Side chains at the interface between a nanobody and a Paracoccus response regulator

Our target is a DNA-binding response regulator from Paracoccus, possibly a single domain of it: MQLDILMIEDEVNIAEAVRFILTRAGWRVDLHGDGDGAIQIIRTQRPRLLILDLMLPNRSGAEILAELRQDADPELAAMPVLMLTARGQVGDAGGQADAVLSKPFDNDDLRAMVRKMLS

Our starting binder is this nanobody: ELQLVESGGGLVQAGGSLTVSCAASDFTISRVNMGWSRQAPGKERELVAGIDWGGDTTYADTVKGRFTISRDNAKNTLYLQMNSLKPEDTAMYYCARLRLRVNTGRFTPIYWGQGTQVTVSG

The predicted pose of the binder on its target:
Amino acid sequence: MQLDILMIEDEVNIAEAVRFILTRAGWRVDLHGDGDGAIQIIRTQRPRLLILDLMLPNRSGAEILAELRQDADPELAAMPVLMLTARGQVGDAGGQADAVLSKPFDNDDLRAMVRKMLS
Amino acid sequence: ELQLVESGGGLVQAGGSLTVSCAASDFTISRVNMGWSRQAPGKERELVAGIDWGGDTTYADTVKGRFTISRDNAKNTLYLQMNSLKPEDTAMYYCARLRLRVNTGRFTPIYWGQGTQVTVSG
Repeated sequence: MQLDILMIEDEVNIAEAVRFILTRAGWRVDLHGDGDGAIQIIRTQRPRLLILDLMLPNRSGAEILAELRQDADPELAAMPVLMLTARGQVGDAGGQADAVLSKPFDNDDLRAMVRKMLS
Repeated sequence: ELQLVESGGGLVQAGGSLTVSCAASDFTISRVNMGWSRQAPGKERELVAGIDWGGDTTYADTVKGRFTISRDNAKNTLYLQMNSLKPEDTAMYYCARLRLRVNTGRFTPIYWGQGTQVTVSG
């Protein structure tokens, strides 16, 4: 069965809280805590939605998204992406993401957006 | 690369109606935010209509009440129905994939097609 959500987030408390809420909503969720290795996991798991933090160790969410959008496989290149950004980031920080949500965010607001993106 | 192909543009008299369409071949349009931008000669590109994942629509004030954005998920096609057309609606119309900034509700185009010309004569 296909993974619904892959979340790439290095802050463990955020990642686990979000996974708990989204799993209880009925979605299959997996986590990855590092920018390193993220693109390979995305290619393997092919989630219906990628939740991608901009600030990650080793490789930024912006770099990962840029590579993903240039993938030769159109299914990967077109993958729906929700980017999480830090407070105070402005302009095109989200790049070619489909939605951008600034931290701090209410986890219920994240769940509502995810439900809308997966509906 | 993602592909958006617009069609249905043409010449129309003021007060008339026209529908333009956009086909997406490499992704499912109901899974993303989509919209229509236009660019008149010598003007900046303007987002005139958007539709999100859930089908909620937005419109620029200049077209509200006259234009209707819709999609046909079975045909993977986006539409813009334009009624009560005015000469100032003359522009190249671009189908676009949009990014949503959740905290503000604002859309920004990410990609767009080659466009289809709409010309409204007085």

The site centres on the target's loop and strand from Gly95 to Ser102, flanked by helical Met113, Lys116 and Met117 and by a patch containing Arg69, Pro74, Ala78 and Pro80. The binder's CDR3 pairs with the strand, CDR2 meets the Lys116 helix, and CDR1 reaches the Ala78 patch. Numbering runs sequentially along each chain, without an antibody scheme. Every structure and outcome here comes from computer prediction, not measurement. Each design is built on, and compared with, the best design so far.

1. If p.Asp56Ile with p.Arg101Asn is tested, it should come out far behind the starting design, which we keep. In CDR2, Asp56 forms a salt bridge with target Lys116 that isoleucine cannot make, while Arg101 in CDR3 only brushes the target. The lost bridge is the likelier cause, but the mutations come together and the new complex cannot be modelled reliably.

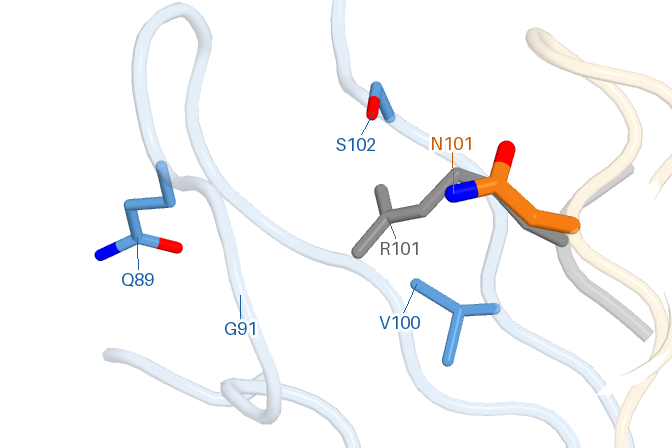
Here p.Arg101Asn is laid onto the earlier pose, old side chain gray and new orange, with target Gln89, Gly91, Val100 and Ser102 in blue. In every panel, a dashed line is a polar contact in that particular model; some don't hold up in repeat predictions, and the text doesn't count them.

2. Introducing p.Arg97Trp is predicted to lower binding sharply, so we leave it behind. Arg97 in CDR3, although near the target's positive Arg69, forms a salt bridge with target Asp98 and hydrogen-bonds to the backbone of target Ala78. Tryptophan gives no dependable pose, plausibly because a bulky neutral ring cannot take over those polar contacts.

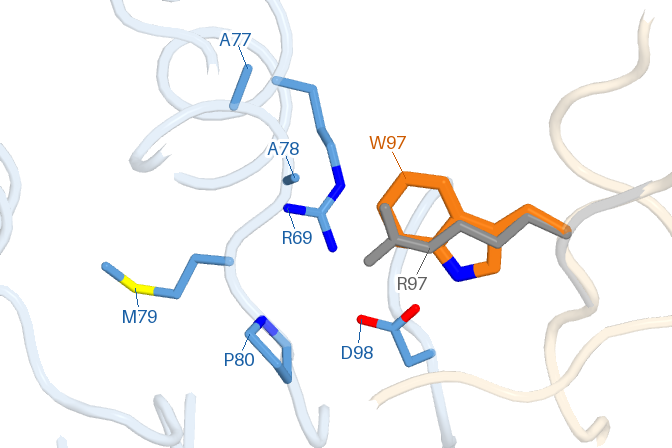
We see p.Arg97Trp on the earlier pose, beside target Arg69, Ala78 and Asp98.

3. With p.Asp26Gly and p.Trp53Phe, the modelled binder grips the target about the same, and neither is kept. In CDR1, glycine only grazes target Pro74, where aspartate rested. In CDR2, phenylalanine gives up target Ala99 but still covers Asp98, Met113, Lys116 and Met117, suggesting that a smaller aromatic ring can serve this largely greasy surface.

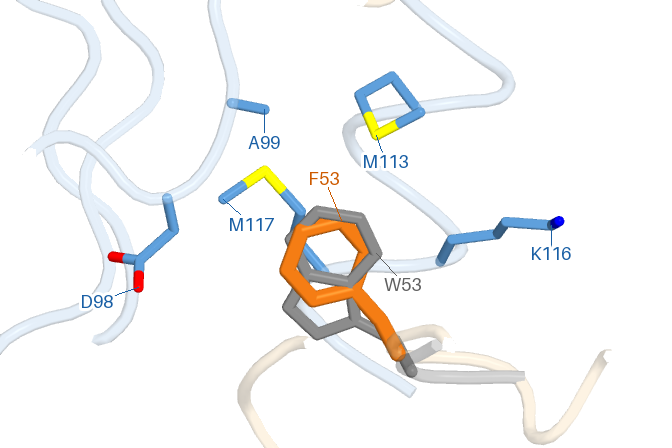
This is p.Trp53Phe against target Asp98, Ala99, Met113, Lys116 and Met117.

4. The binder is altered by p.Asp52Thr and p.Ile110Gln. Its predicted grip is thereby greatly loosened, so the starting design stays. Threonine cannot keep the salt bridge from CDR2's Asp52 to target Lys116, and glutamine puts a polar group where CDR3's Ile110 leans on target Gln96. With no trustworthy pose, either could be responsible.

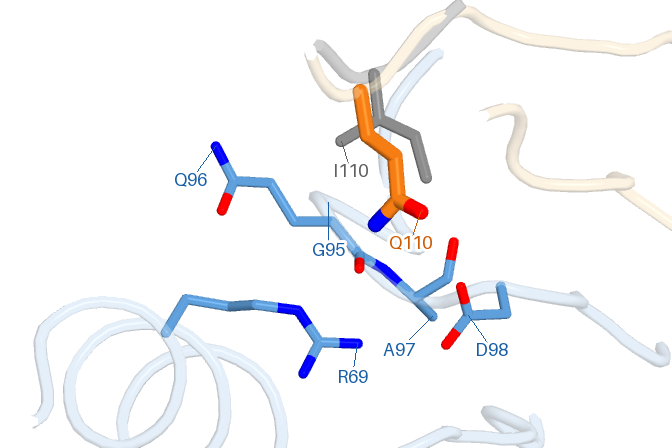
The earlier pose carries p.Ile110Gln near target Gly95, Gln96 and Ala97.

5. If p.Arg101Asp is tested, it should come out ahead of the starting design, and it becomes the best design so far. Arginine skims target Gln89, Gly91, Val100 and Ser102, whereas aspartate settles against that valine. Binder Ile110 gains a backbone hydrogen bond to target Gln96, though binder Leu100 loses its packing against target Ala99. The shorter side chain may seat CDR3 better; no new salt bridge explains the gain.

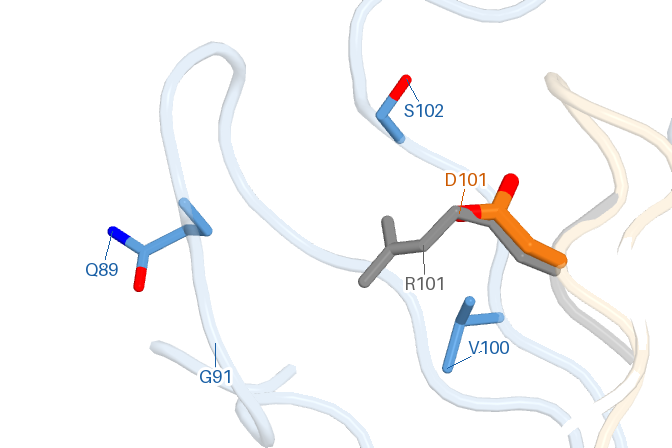
Target Gln89, Gly91, Val100 and Ser102 are drawn around p.Arg101Asp.

6. Introducing p.Val102Pro and p.Asn103Phe is expected to lower binding drastically, and we drop both. In CDR3, Val102 pairs backbone to backbone with target Val100, and Asn103 hydrogen-bonds to target Ser102. Proline has no backbone NH and phenylalanine no polar side chain, so both could disrupt the pairing, although there is no reliable structure to check.

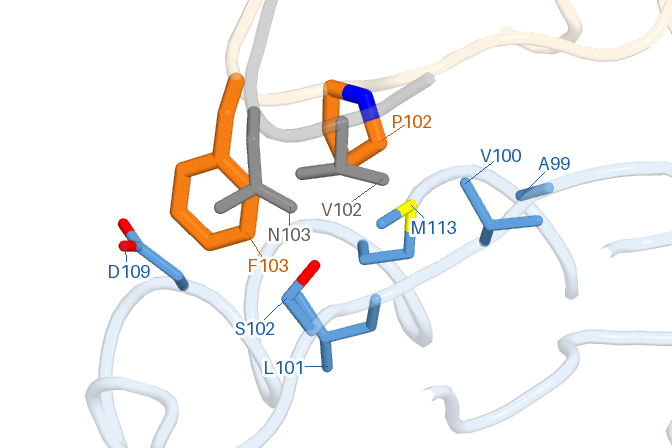
Here are p.Val102Pro and p.Asn103Phe beside target Val100, Leu101, Ser102 and Met113.

7. With p.Phe27Arg and p.Ile110Ala, this binder is predicted to grip the target worse, so neither goes forward. Arg27 in CDR1 still meets target Ala78, and binder Ala110 still meets target Gln96, but without the backbone hydrogen bond. Framework Leu2 also loses contact with target Ala77 and Ala78. Binder Leu100 regains target Ala99, apparently too little to offset thinner hydrophobic packing elsewhere.

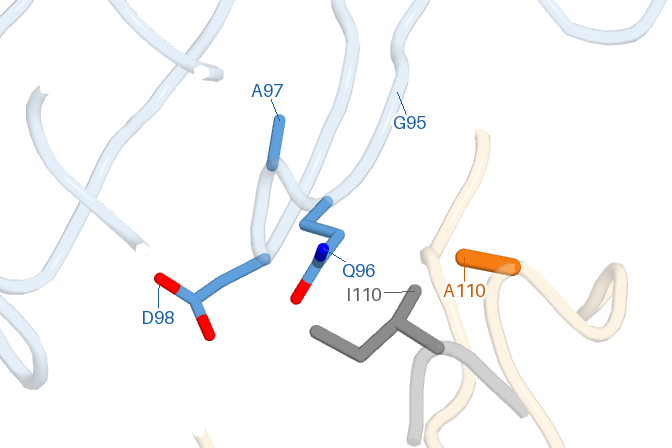
This view shows p.Ile110Ala beside the target loop from Gly95 to Asp98.

8. The binder is altered by p.Val32Tyr and p.Arg99Tyr. Its computed grip is thereby much loosened, and we discard the pair. Val32 in CDR1 lightly touches target Asp98. Arg99 in CDR3, as modelled at the start, bridges to target Asp92, hydrogen-bonds to the Gly95 backbone and lies along that loop. Either ring might crowd the site, but no convincing pose emerges.

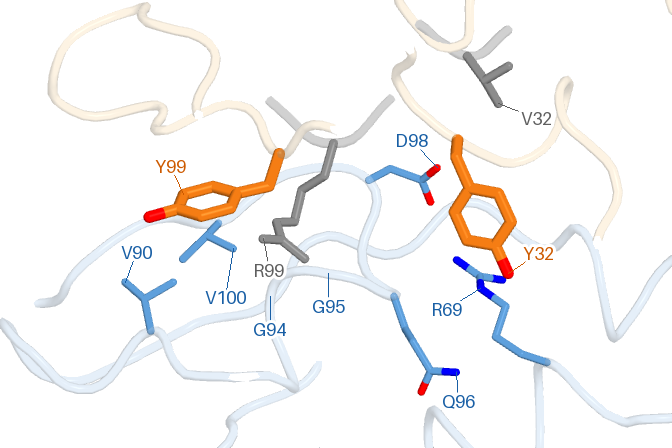
We see p.Arg99Tyr and p.Val32Tyr with target Gly95, Gln96, Asp98 and Val100.

9. If p.Val32Tyr is tested alone, it should come out far behind the best design so far, so it is not kept. Again the binder cannot be placed with confidence. Valine makes so little contact with target Asp98 that tyrosine's bulk is the likely problem, at the interface or within CDR1. This mutation could account for design 8, leaving tyrosine at binder position 99 unjudged.

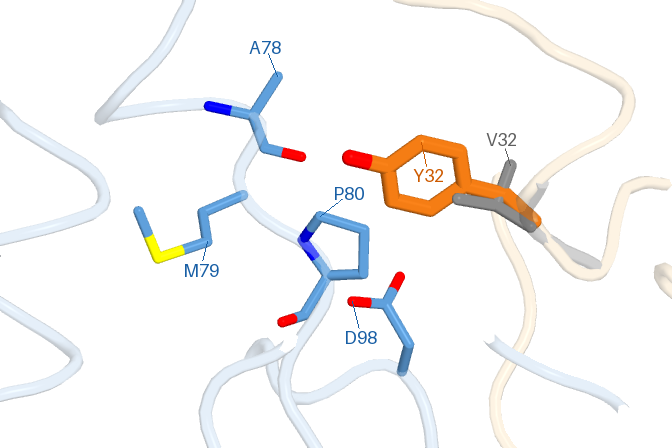
Here p.Val32Tyr is set on the earlier pose near target Ala78, Met79, Pro80 and Asp98.

10. Introducing p.Val102Asp is predicted to lower binding, and valine stays. Aspartate preserves the backbone pairing with target Val100 and the packing against target Val100 and Leu101, but loses Met113. Binder Asn103 also loses its bond to the backbone of target Ser102. A charge probably sits poorly among these hydrophobic side chains.

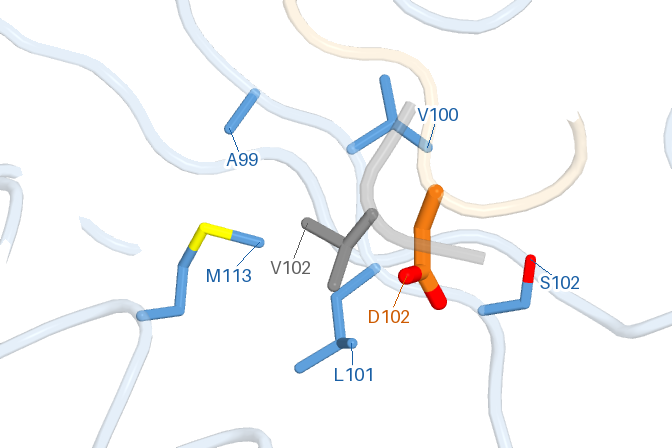
This is p.Val102Asp facing target Val100, Leu101, Ser102 and Met113.

11. With p.Asp26Phe and p.Asn103Trp, the modelled binder grips the target worse, and we keep neither. Phenylalanine contacts target Glu75 as well as Pro74, but tryptophan merely brushes target Ser102, where asparagine made hydrogen bonds. The salt bridge from binder Asp52 to target Lys116 also disappears. These polar losses seem to outweigh the added packing.

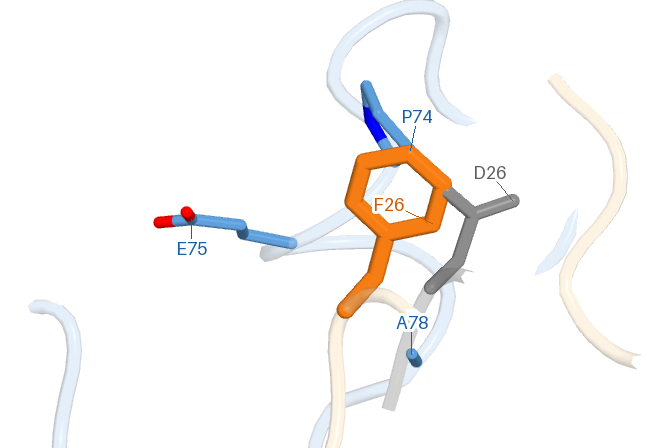
Target Pro74, Glu75 and Ala78 appear beside p.Asp26Phe.

12. The binder is altered by p.Asn33Arg and p.Arg97Trp. Its predicted grip is thereby severely loosened, and both are set aside. Asn33 in CDR1 hydrogen-bonds to the backbone of target Asp98, the residue whose charge binder Arg97 pairs with. No credible pose remains. Since the tryptophan alone is very costly in design 2, we learn little about the new arginine.

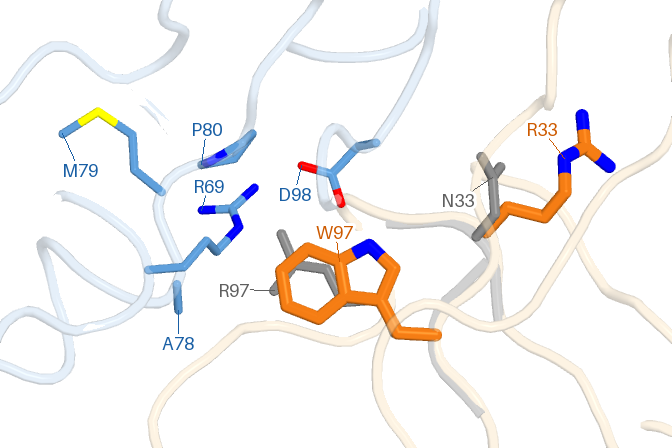
The earlier pose carries p.Arg97Trp and p.Asn33Arg near target Arg69, Ala78 and Asp98.

13. If p.Asn33Ile with p.Arg99Ser is tested, it should come out ahead, making this the best design so far. Isoleucine gives up the hydrogen bond to target Asp98, and serine trades arginine's broad contacts for a hydrogen bond to the backbone of target Ala97. Elsewhere, binder Arg31 bonds to the backbone of target Arg48 and binder Leu100 regains target Ala99, while binder Ile110 loses its bond to target Gln96. Serine may fit the loop more comfortably, but we cannot separate the two mutations.

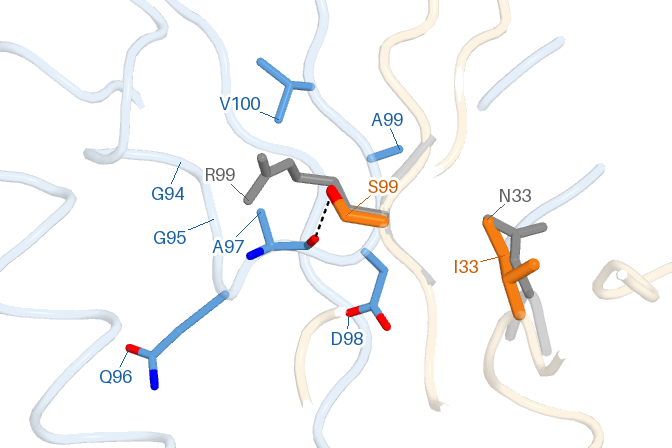
Here are p.Arg99Ser and p.Asn33Ile along target Gly94 to Val100.

14. Introducing p.Asp26Gly and p.Ser99Met is expected to lower binding, so neither is retained. Methionine lies against target Ala97, Asp98 and Val100 but lacks serine's hydrogen bond, and glycine has little hold on target Pro74. The same glycine appears in design 3 without a net cost, so suspicion falls on methionine, though without proof.

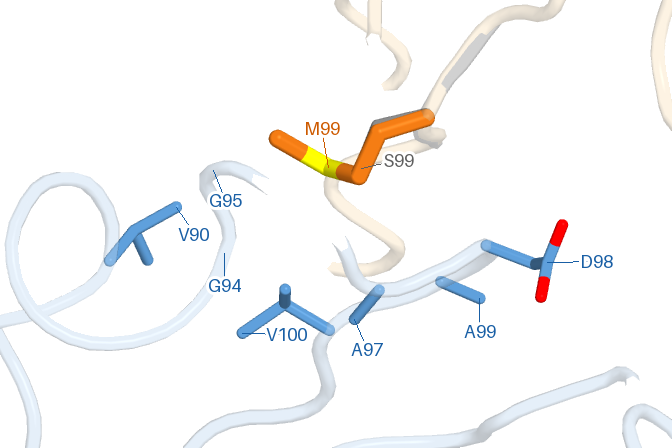
We see p.Ser99Met near target Ala97, Asp98 and Val100.

15. With p.Ile110Leu, this binder is predicted to grip the target about the same, and isoleucine stays. Both side chains rest on target Gln96, as we might expect from their similar size and chemistry. Binder Trp53 gains a backbone hydrogen bond to target Ser119 while binder Leu100 loses target Ala99, changes that may cancel.

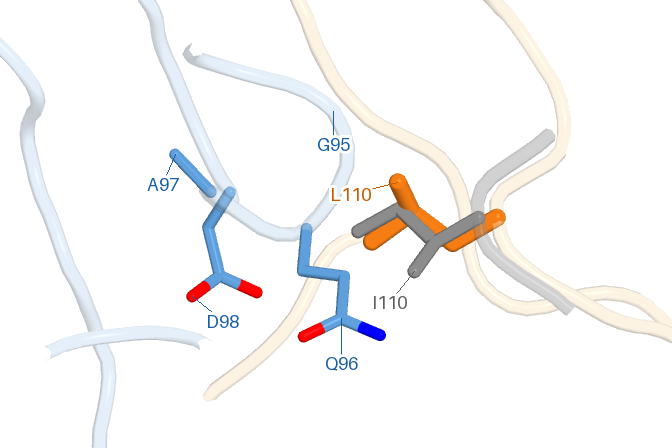
This view shows p.Ile110Leu with target Gly95, Gln96, Ala97 and Asp98.

16. The binder is altered by p.Val32Ala and p.Ile33Ala. Its computed grip is thereby tightened, and we carry both forward. Binder position 32 still just grazes target Asp98, and position 33 now has no lasting target contact. Binder Trp53 gains packing against target Asp98, while binder Arg31 loses its bond to target Arg48. The alanines' own contacts do not explain the gain; less bulk may let their neighbours settle.

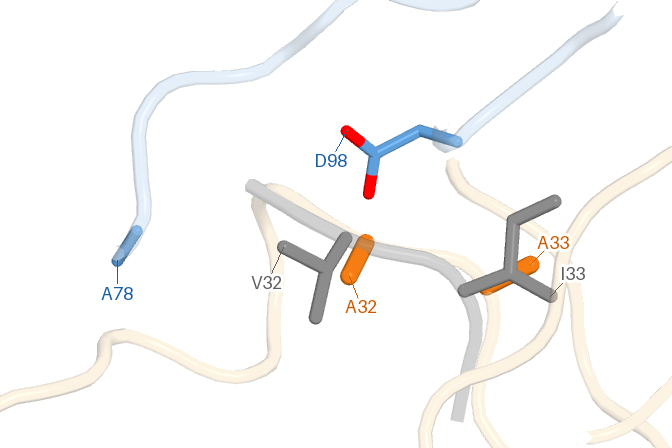
Target Ala78 and Asp98 are drawn with p.Val32Ala and p.Ile33Ala.

17. If p.Asp26Gly with p.Ala33Ile is tested, it should come out behind the best design so far, which stands. Glycine again loosens contact with target Pro74, and isoleucine returns to skimming target Asp98. Binder Arg31 recovers its bond to target Arg48, but binder Leu100 loses target Met113. This fits a preference for a small residue at position 33, although glycine may contribute.

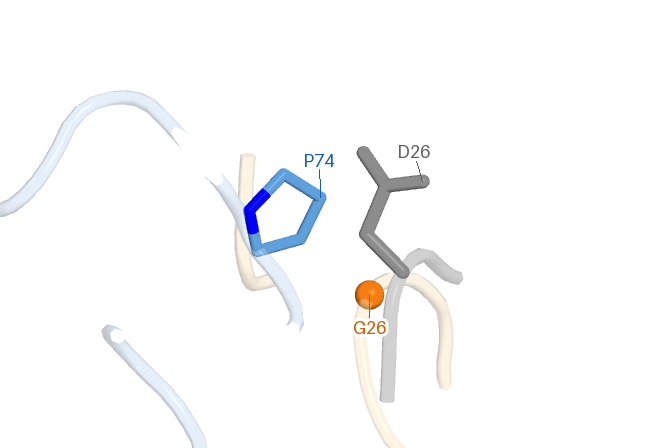
This is p.Asp26Gly next to target Pro74.

18. Introducing p.Arg97Asp is predicted to lower binding steeply, so arginine stays. An acid might seem a good partner for target Arg69, but it forfeits arginine's hydrogen bond to target Ala78 and would face target Asp98 with a like charge. No reliable pose results. Taken with the tryptophan variant, this suggests that arginine's polar contacts outweigh any repulsion from Arg69.

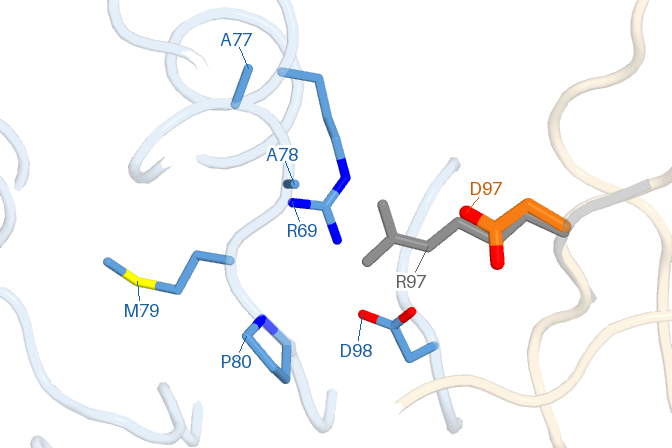
Here p.Arg97Asp is laid onto the earlier pose among target Arg69, Ala78 and Asp98.

The best of the series is design 16, predicted to bind far better than the start, with a confidently modelled interface. It carries p.Val32Ala, p.Asn33Ala, p.Arg99Ser and p.Arg101Asp.

Its sequence is: ELQLVESGGGLVQAGGSLTVSCAASDFTISRAAMGWSRQAPGKERELVAGIDWGGDTTYADTVKGRFTISRDNAKNTLYLQMNSLKPEDTAMYYCARLSLDVNTGRFTPIYWGQGTQVTVSG

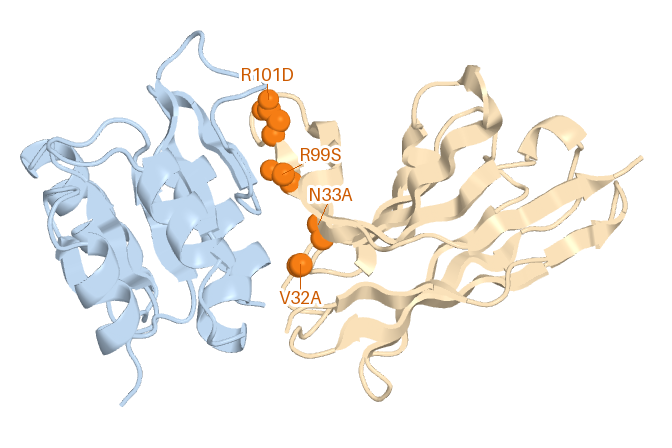
The whole final complex shows the target in pale blue and the binder in pale orange, with side chains that differ from the start as orange spheres.

So what does this target want? The predictions favor a CDR3 whose Leu100 and Val102 pair with the backbone of target Asp98 and Val100 and offer hydrophobic side chains to target Met113. They favor binder Arg97 opposite target Asp98, and aspartate over arginine at binder position 101.

On the less certain evidence of paired mutations, they favor small residues at binder positions 32 and 33, serine at 99 for the target's Ala97 backbone, and asparagine at 103 for target Ser102. They also favor the binder's Asp52 and Asp56 around target Lys116, an aromatic ring at binder position 53, and hydrophobic side chains at 27 and 110.

What they discourage on the binder is tryptophan or aspartate at 97, a bulky ring at 32 and an acid at 102, and probably also proline at 102, large rings at 103 and the loss of either CDR2 acid. Around target Asp98, small side chains that leave room for a few well-placed polar contacts appear to serve better than large ones that touch more.